A helical minibinder against an HxlR-type helix-turn-helix protein

The starting design is a 63-residue minibinder whose two helices lie against a largely helical face of an HTH hxlR-type domain-containing protein from Pseudonocardiaceae.

Target sequence: MAEFDVSYQQRLNDAVAVIRGRWTIAVLATLALRETQYTDLLATINDNERRSTGDAGRRPLSDRVLTDTLRRAREHDLIERRAGSGNFSSVWYRLTPKGRALLRAVRPLLEWAHEYSEEGGDAAALRKLNIGTSQPG

Starting design: SMSVEQRFVQAWNKLFSLLAQAKAAKGVGSEEEQKEINRQIKQALKELLSILKELEKAAKAAQ

Structure prediction before any mutation:
């Protein structure tokens, strides 16, 4: 009973922390199809650099921010870290079932935001969910 | 040729940029500017939702 309630509160806290993280969802999406090495994650997330220059609120993802994002995602059991096969393989990341389930929850959340769009509605709904706030470094 | 993951990240970052523009224009920008930014946000959300459906289908096929 009490143990059950604490577990629920922790899972809700985990979900809120992930939703607030701009880069967390990007990482989960990048891992959706296959396990991926650190350098490939960074490259994939930053491939739109030529379009992000000059746009307010768009910045390339730094190594420090990616490392912190991966650490937090691992702490919340959304991804797991695995050594590759072979001596020279770098570390690989992949979604856990929990991480995959959380990624699947993003679409209905955005559908809700879209459905209630009026003057400023979409932006207001996304701000209310704390999606799109600047990620602290 | 961009992968579906790359298109998601691009669309995700575009949405963040538009949200930042909307925040900057609030109370300061013209009514026309604010309406146009909101229209673009709605369009970006539609694009993002379409990409998410593709990503989910691709992820299912990869399992």
């Amino acid at each position: 009973m009490a143990e059950f309630d604490v577990s629920y509160q922790q899972r809700l806290n985990d979900a809120v922390a992930v939703i607030r993280g701009r880069w967390t969802i990007a990482v989960l999406a990048t891992l959706a199809l296959r396990e991926t090495q650190y350098t490939d994650l960074l490259a994939t997330i930053n491939d739109n650099e030529r379009r992000s220059t000059g746009d307010a609120g768009r910045r390339p993802l730094s190594d420090r921010v990616l490392t912190d994002t991966l650490r937090r995602a691992r702490e919340h059991d959304l991804i797991e870290r695995r050594a590759g096969s072979g001596n020279f393989s770098s570390v690989w990341y992949r979604l856990t079932p929990k991480g995959r389930a959380l990624l699947r929850a993003v679409r209905p959340l955005l559908e809700w935001a879209h459905e209630y769009s009026e003057e400023g509605g979409d932006a207001a709904a996304l701000r209310k969910l704390n999606i799109g706030t600047s990620q602290p470094g | 040729s961009m992968s579906v993951e790359q298109r998601f990240v691009q669309a995700w970052n575009k949405l963040f940029s538009l949200l930042a523009q909307a925040k900057a224009a609030k109370g300061v920008g013209s009514e026309e500017e604010q309406k146009e930014i909101n229209r673009q946000i709605k369009q970006a959300l539609k694009e993002l939702l379409s990409i998410l459906k593709e990503l989910e289908k691709a992820a299912k096929a990869a399992q």

On binder helix 1, F8, V9, W12 and F16 cover a patch including target R22, I25, A29 and I45, while E5 forms a salt bridge with target R34. On helix 2, L45, L48, L49 and L52 line target R107, L110 and H114, L55 reaches target A29, A32 and L33, and E56 pairs with target R107. All structures and changes in binding described here are predicted rather than measured.

1. F8W/N13D/I41V/L49D weakens the modelled interaction. Binder F8 rests on target I25 and A29, where tryptophan may be too bulky, and aspartate at 49 would bring a negative charge beside target L110 and E111. The variant has no reliable placement, so both explanations are inferences from the starting structure.

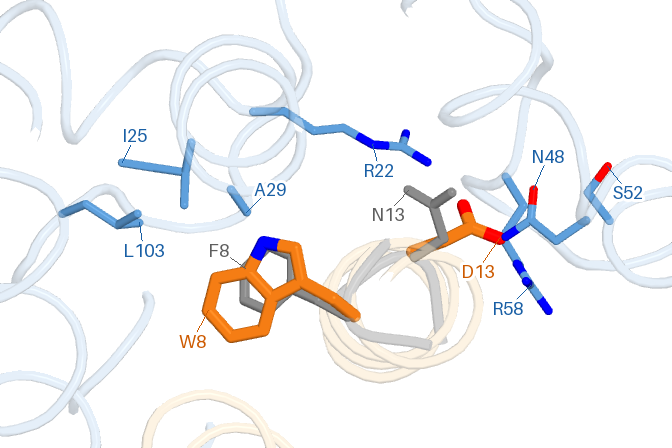
F8W and N13D overlaid on the earlier pose, with old side chains gray, new ones orange and target residues, including R22, I25 and A29, blue. Dashes in these pictures mark polar contacts in a single prediction; the description keeps to bonds found in a majority of the models.

2. With E5Y/N38V, predicted binding is weaker. Tyrosine cannot reproduce the salt bridge from binder E5 to target R34, whereas N38 only grazes target G120 and A123. The lost charge is the likelier cause, although the swaps are not tested separately.

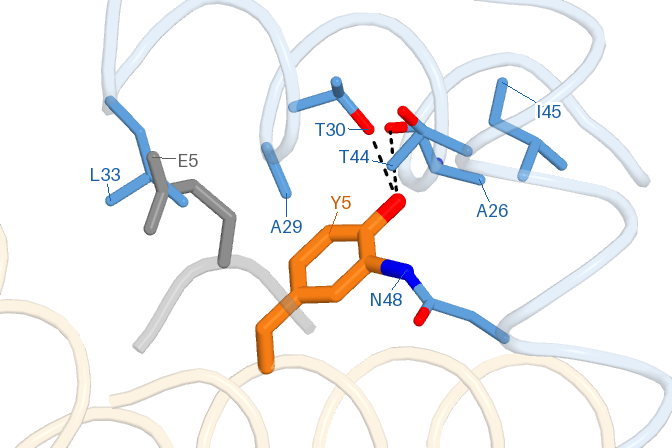
E5Y near target T30, L33 and T44.

3. N13D/E56Y makes the modelled interaction much weaker. On helix 2, the binder gives up the carboxylate that pairs with target R107. On helix 1, it gains a charge where N13 lightly touches target R22, W23, I45 and R58. Either change could contribute.

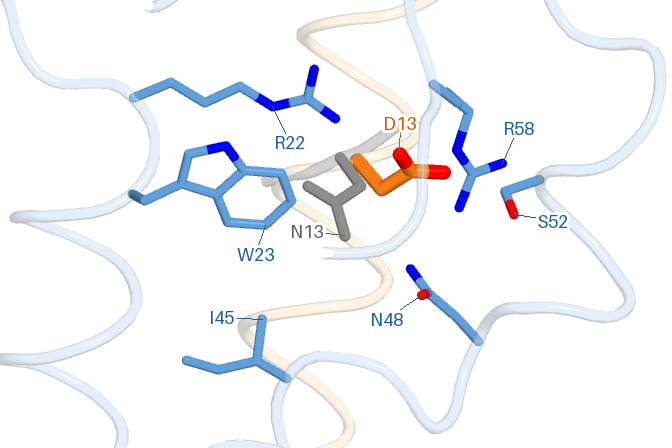
N13D on the earlier pose, near target R22, W23 and I45.

4. E5R/Q10E/F16I/N38S brings a large drop in predicted binding. Arginine at binder position 5 would face target R34 with a like charge, and isoleucine at 16 removes the ring lying against target R22 and G132. Both are plausible costs, but no dependable pose confirms them.

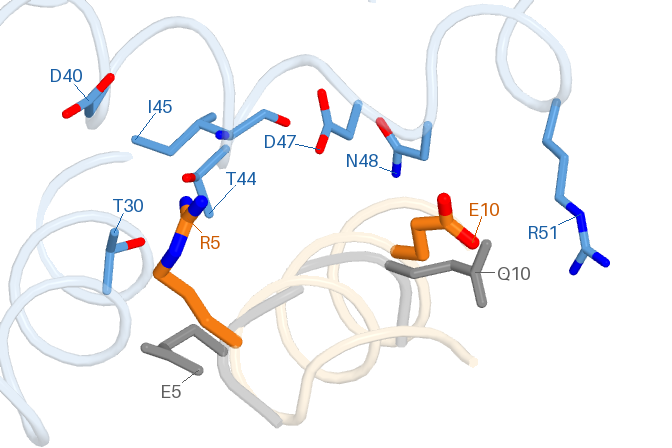
E5R and Q10E on the earlier pose, near target T30, D47, N48 and R51.

5. For Q10S/L52I/A62I/Q63D, the modelled interaction gets weaker. Of these binder residues, only L52 has a substantial contact, against target R107. Isoleucine branches closer to the backbone and may fit there less well, though the peripheral swaps could also matter.

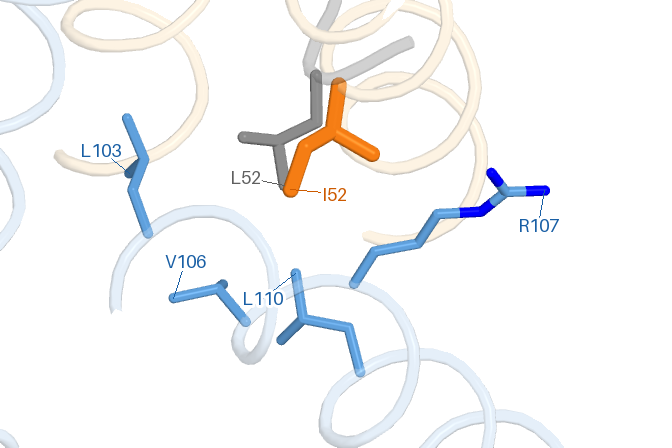
L52I beside target V106, R107 and L110.

6. Q10S/N13D/L52R/A59V leaves predicted binding much weaker. Binder L52 offers a nonpolar surface to target R107, and an arginine in its place would bring two positive charges together. Repulsion is a reasonable guess, with the recurring N13D another suspect.

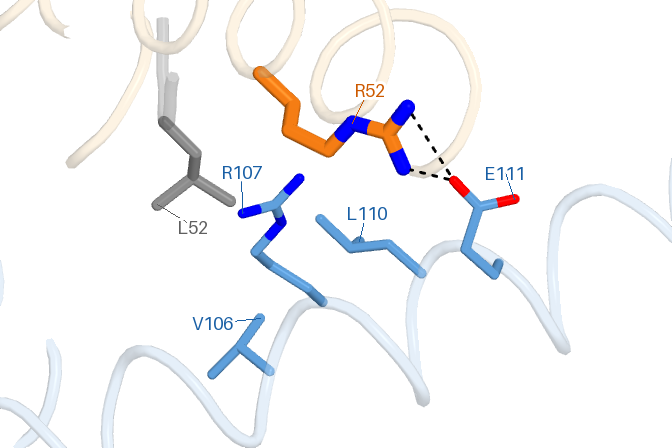
L52R beside target R107, L110 and E111.

7. W12L/N13D/N38S/L55M greatly weakens the modelled interaction. Binder W12 hydrogen-bonds to the backbone of target R22 and lies against target I25 and I131. Leucine is also hydrophobic, but lacks both the broad ring and its hydrogen-bond donor, which may explain part of the loss.

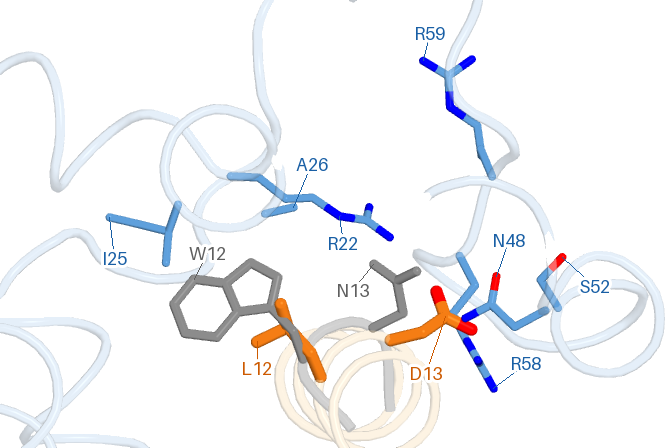
W12L and N13D on the earlier pose, near target R22, I25 and A26.

8. After A20L/L49Q, predicted binding falls sharply. Binder A20 has no lasting contact, while L49 nestles among target R107, L110, E111 and H114. A polar amide probably suits that site less well than leucine, though added bulk at position 20 may carry its own cost.

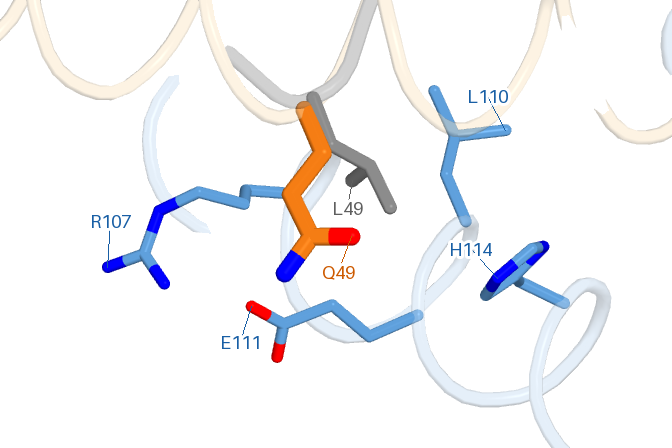
L49Q on the earlier pose, among target R107, L110, E111 and H114.

9. K14D/L55M gives a weaker modelled interaction. Flexible methionine may fit the nonpolar patch of target A29, A32 and L33 less snugly than binder L55 does. Binder K14 has no regular partner on the target, but reversing its charge could act indirectly.

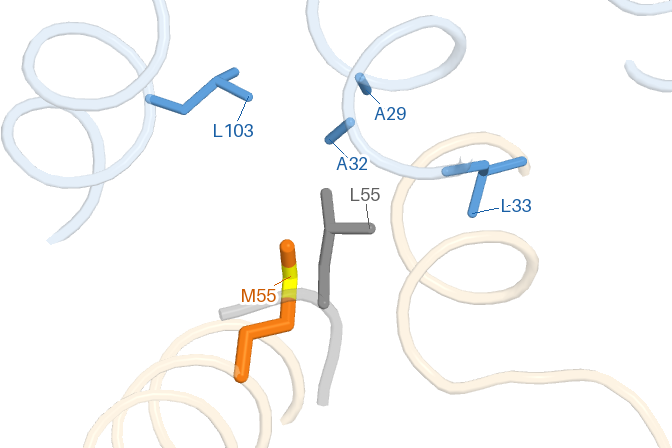
L55M beside target A29, A32 and L33.

10. With A20M/L45D, the modelled interaction gets much weaker. Binder L45 sits against target L110, H114 and D122. Aspartate would remove hydrophobic cover and set one acid beside another, a more evident liability than the swap at noncontacting position 20.

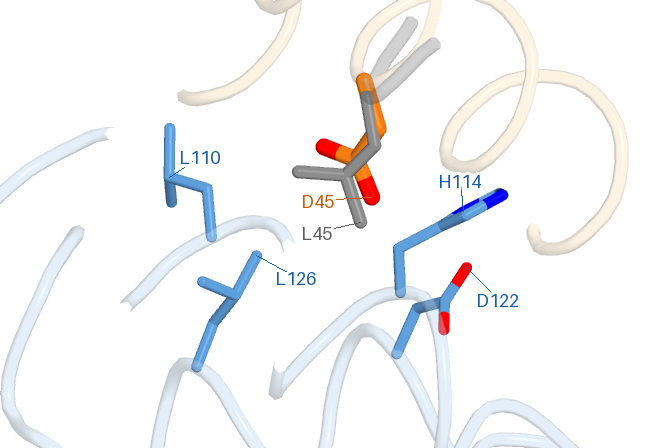
L45D on the earlier pose, near target L110, H114 and D122.

11. N38H/L55E weakens predicted binding. Binder N38 is at the fringe of the interface, but glutamate at 55 would meet target A29, A32 and L33, whose side chains cannot compensate a charge. The starting design remains the running best.

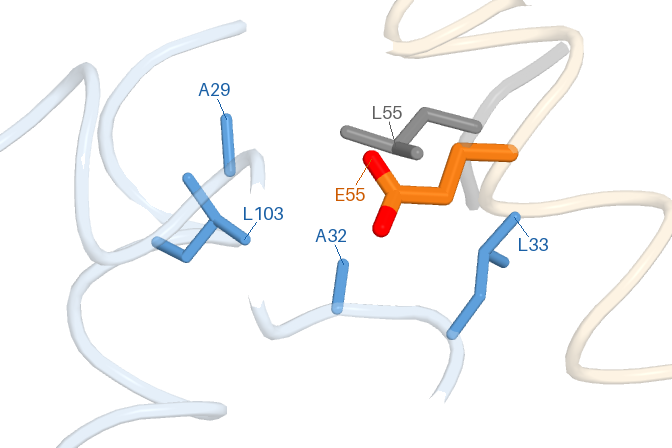
L55E on the earlier pose, near target A29, A32 and L33.

12. V9N/K42R/E47N/I51V strengthens the modelled interaction, and all four swaps enter the running best. Binder N9 keeps valine's contact with target I45 and adds a hydrogen bond to target T30. R42 stays against target H114 and gains a salt bridge to target D122. Elsewhere, binder W12 settles against target R22 and A59 against target A32, while L55 leaves target L33. Positions 47 and 51 make no consistent contact, so the new polar links are the likeliest explanation, though neither is isolated.

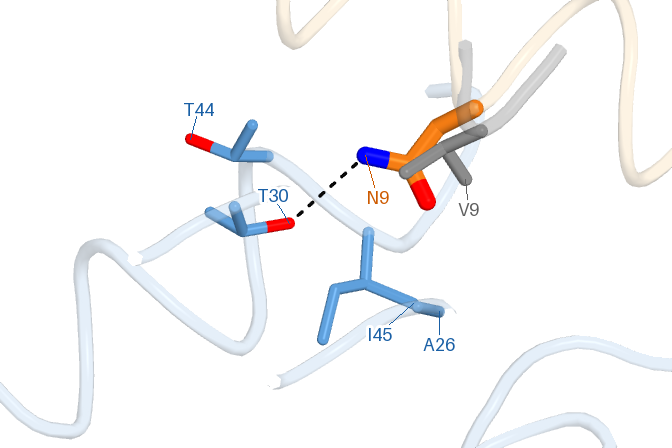
V9N near target T30, T44 and I45.

13. W12L/F16M/R42K/E56K makes predicted binding much weaker than that of the new running best. The binder loses both aromatic rings over target R22, and K56 would confront target R107 with a like charge. Reverting position 42 may also cost the bridge to target D122.

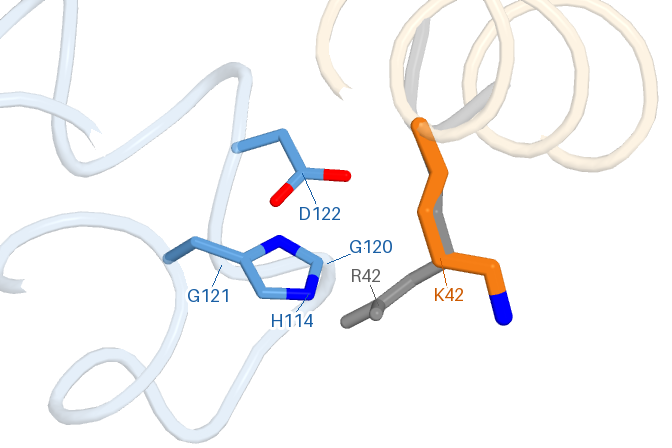
R42K on the earlier pose, near target H114 and D122.

14. With S3T/S17D, the modelled interaction gets much stronger, and both swaps are carried forward. Neither position 3, in the binder's opening loop, nor 17, in helix 1, holds a stable target contact before or after, so their own contacts do not explain the gain. Binder Q10, however, now hydrogen-bonds to target D47 and rests on target N48, suggesting an indirect adjustment of the fit.

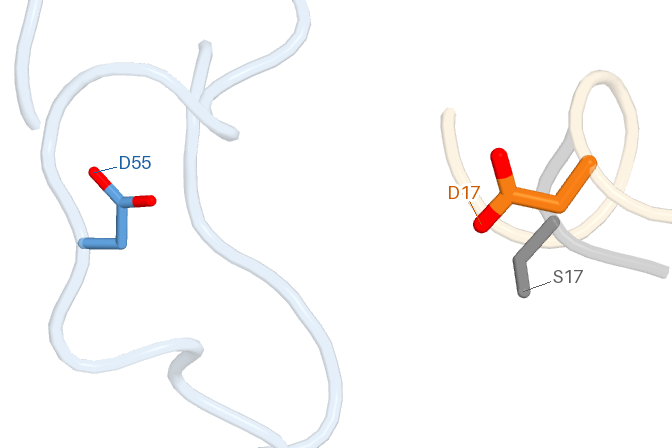
S17D with target D55.

15. Q6E/W12L/N13D/E56A sharply weakens predicted binding. In the running best, binder N13 hydrogen-bonds to target R22 and to the backbone of target I45 and D47. Aspartate lacks the amide's donor group and may not sustain that network. The variant also removes the side chains that bond to the backbone of target R22 and pair with target R107.

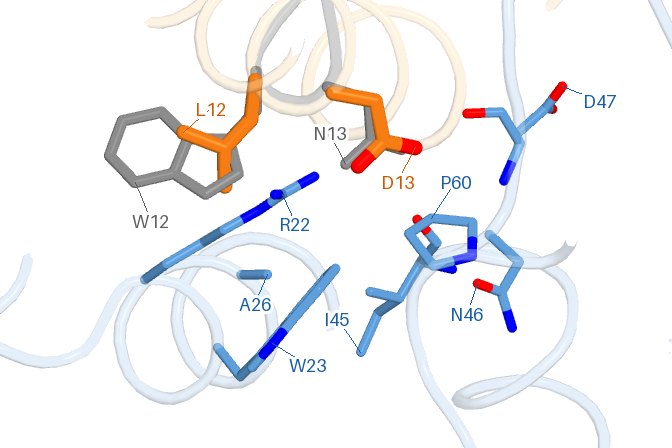
W12L and N13D on the earlier pose, near target R22, I45 and D47.

16. For Q6H/W12H/R42N/K53Q, the modelled interaction is far weaker. Binder R42 now bridges to target E118 and E119 in the running best, which short, neutral asparagine cannot do. Histidine at 12 also offers target I25 a smaller ring. Any relief from removing the charge of binder K53 beside target R107 appears to be outweighed.

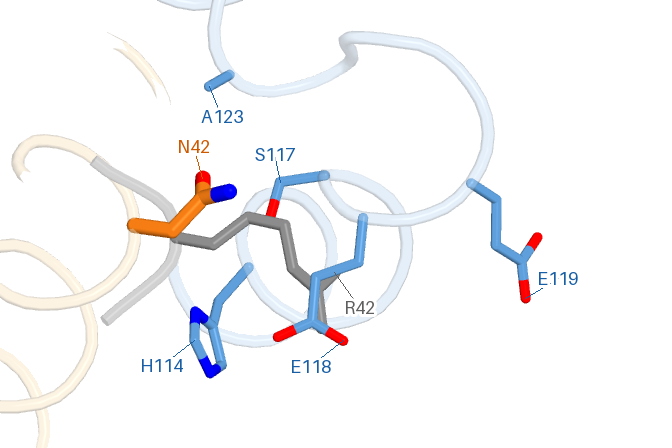
R42N near target S117, E118 and E119.

17. E5D/W12E produces much weaker predicted binding. Aspartate at binder position 5 retains the charge but has less reach toward target R34. Glutamate at 12 is the more drastic swap: despite nearby target R22, an acid seems a poor substitute for the ring covering target I25.

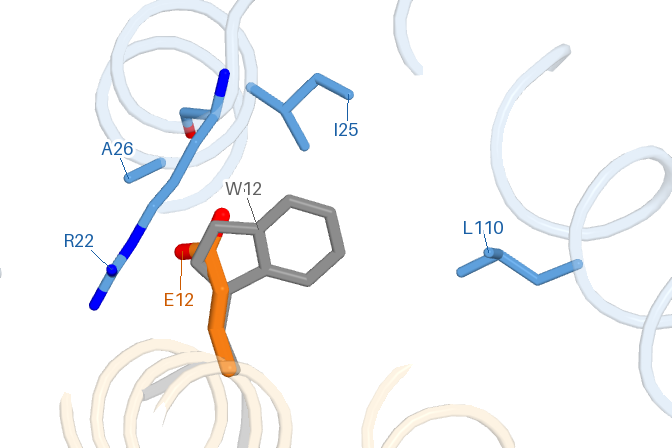
W12E on the earlier pose, near target R22, I25 and A26.

18. E5Q/R42W/L52R/L55E weakens the modelled interaction greatly, and the binder adopts a different pose. Its Q5 now meets target Q10, W42 target A125 and R52 target A17, while E55 lies near the like charge of target D14. Losing salt bridges while charging two hydrophobic positions probably undermines the previous fit.

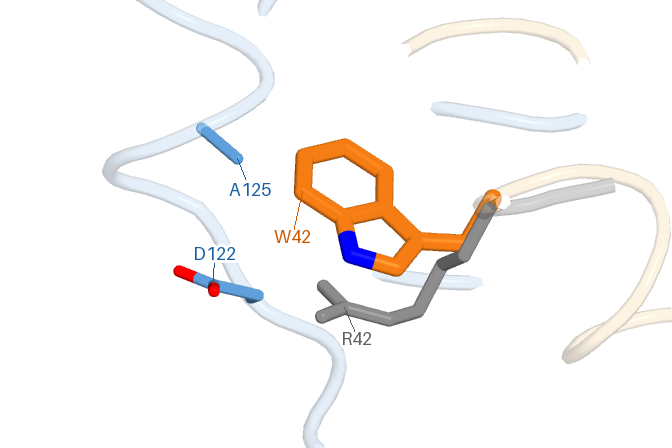
R42W with the old binder overlaid on the new pose, near target D122 and A125.

19. With M2Y/Q10N, predicted binding gets much weaker. Binder N10, one methylene shorter than glutamine, still touches target N48 but loses the hydrogen bond to target D47, and N13 loses its bond to the backbone of target I45. Binder Y2 only brushes target R51, and E5 gains a contact with target T30. The shortened amide is the likelier cause, though it is not tested alone.

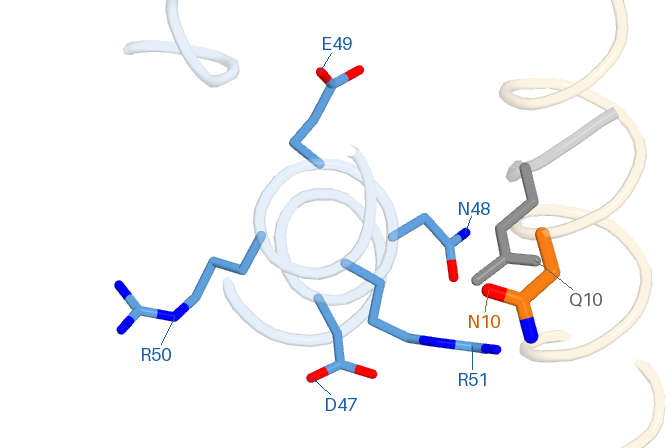
Q10N near target D47, N48 and R51.

The best design overall is variant 14, which carries S3T/V9N/S17D/K42R/E47N/I51V and has a much stronger modelled interaction than the start, with a confidently predicted interface.

Final design: SMTVEQRFNQAWNKLFDLLAQAKAAKGVGSEEEQKEINRQIRQALKNLLSVLKELEKAAKAAQ

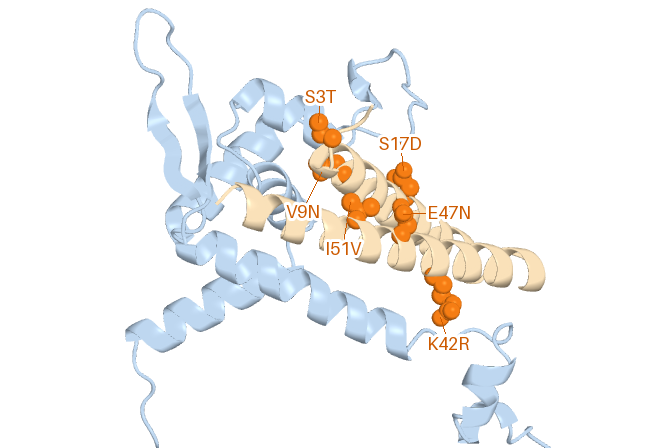
The final complex, with the target pale blue, the binder pale orange and side chains that differ from the start as orange spheres.

On binder helix 1, the predictions favor aromatic residues interspersed with neutral amides. F8, W12 and F16 cover target A29, I25 and R22, with W12 also bonding to the target backbone. N9, Q10 and N13 supply hydrogen bonds to target T30, D47 and R22 and the backbone around target I45. T3 and D17 are favored as a pair, for reasons that remain unclear.

On helix 2, the predictions favor leucines at 45, 48, 49 and 52 along target R107, L110 and H114, and at 55 over target A29 and A32. Complementary charges border these patches: binder E5 with target R34, E56 with target R107, and R42 with target E118 and E119. Because every variant combines swaps, the lessons for single positions are inferences, but the predictions argue against replacing W12, making the leucine face polar or charged, shortening Q10, turning N13 into an acid, or removing or reversing the bordering charges.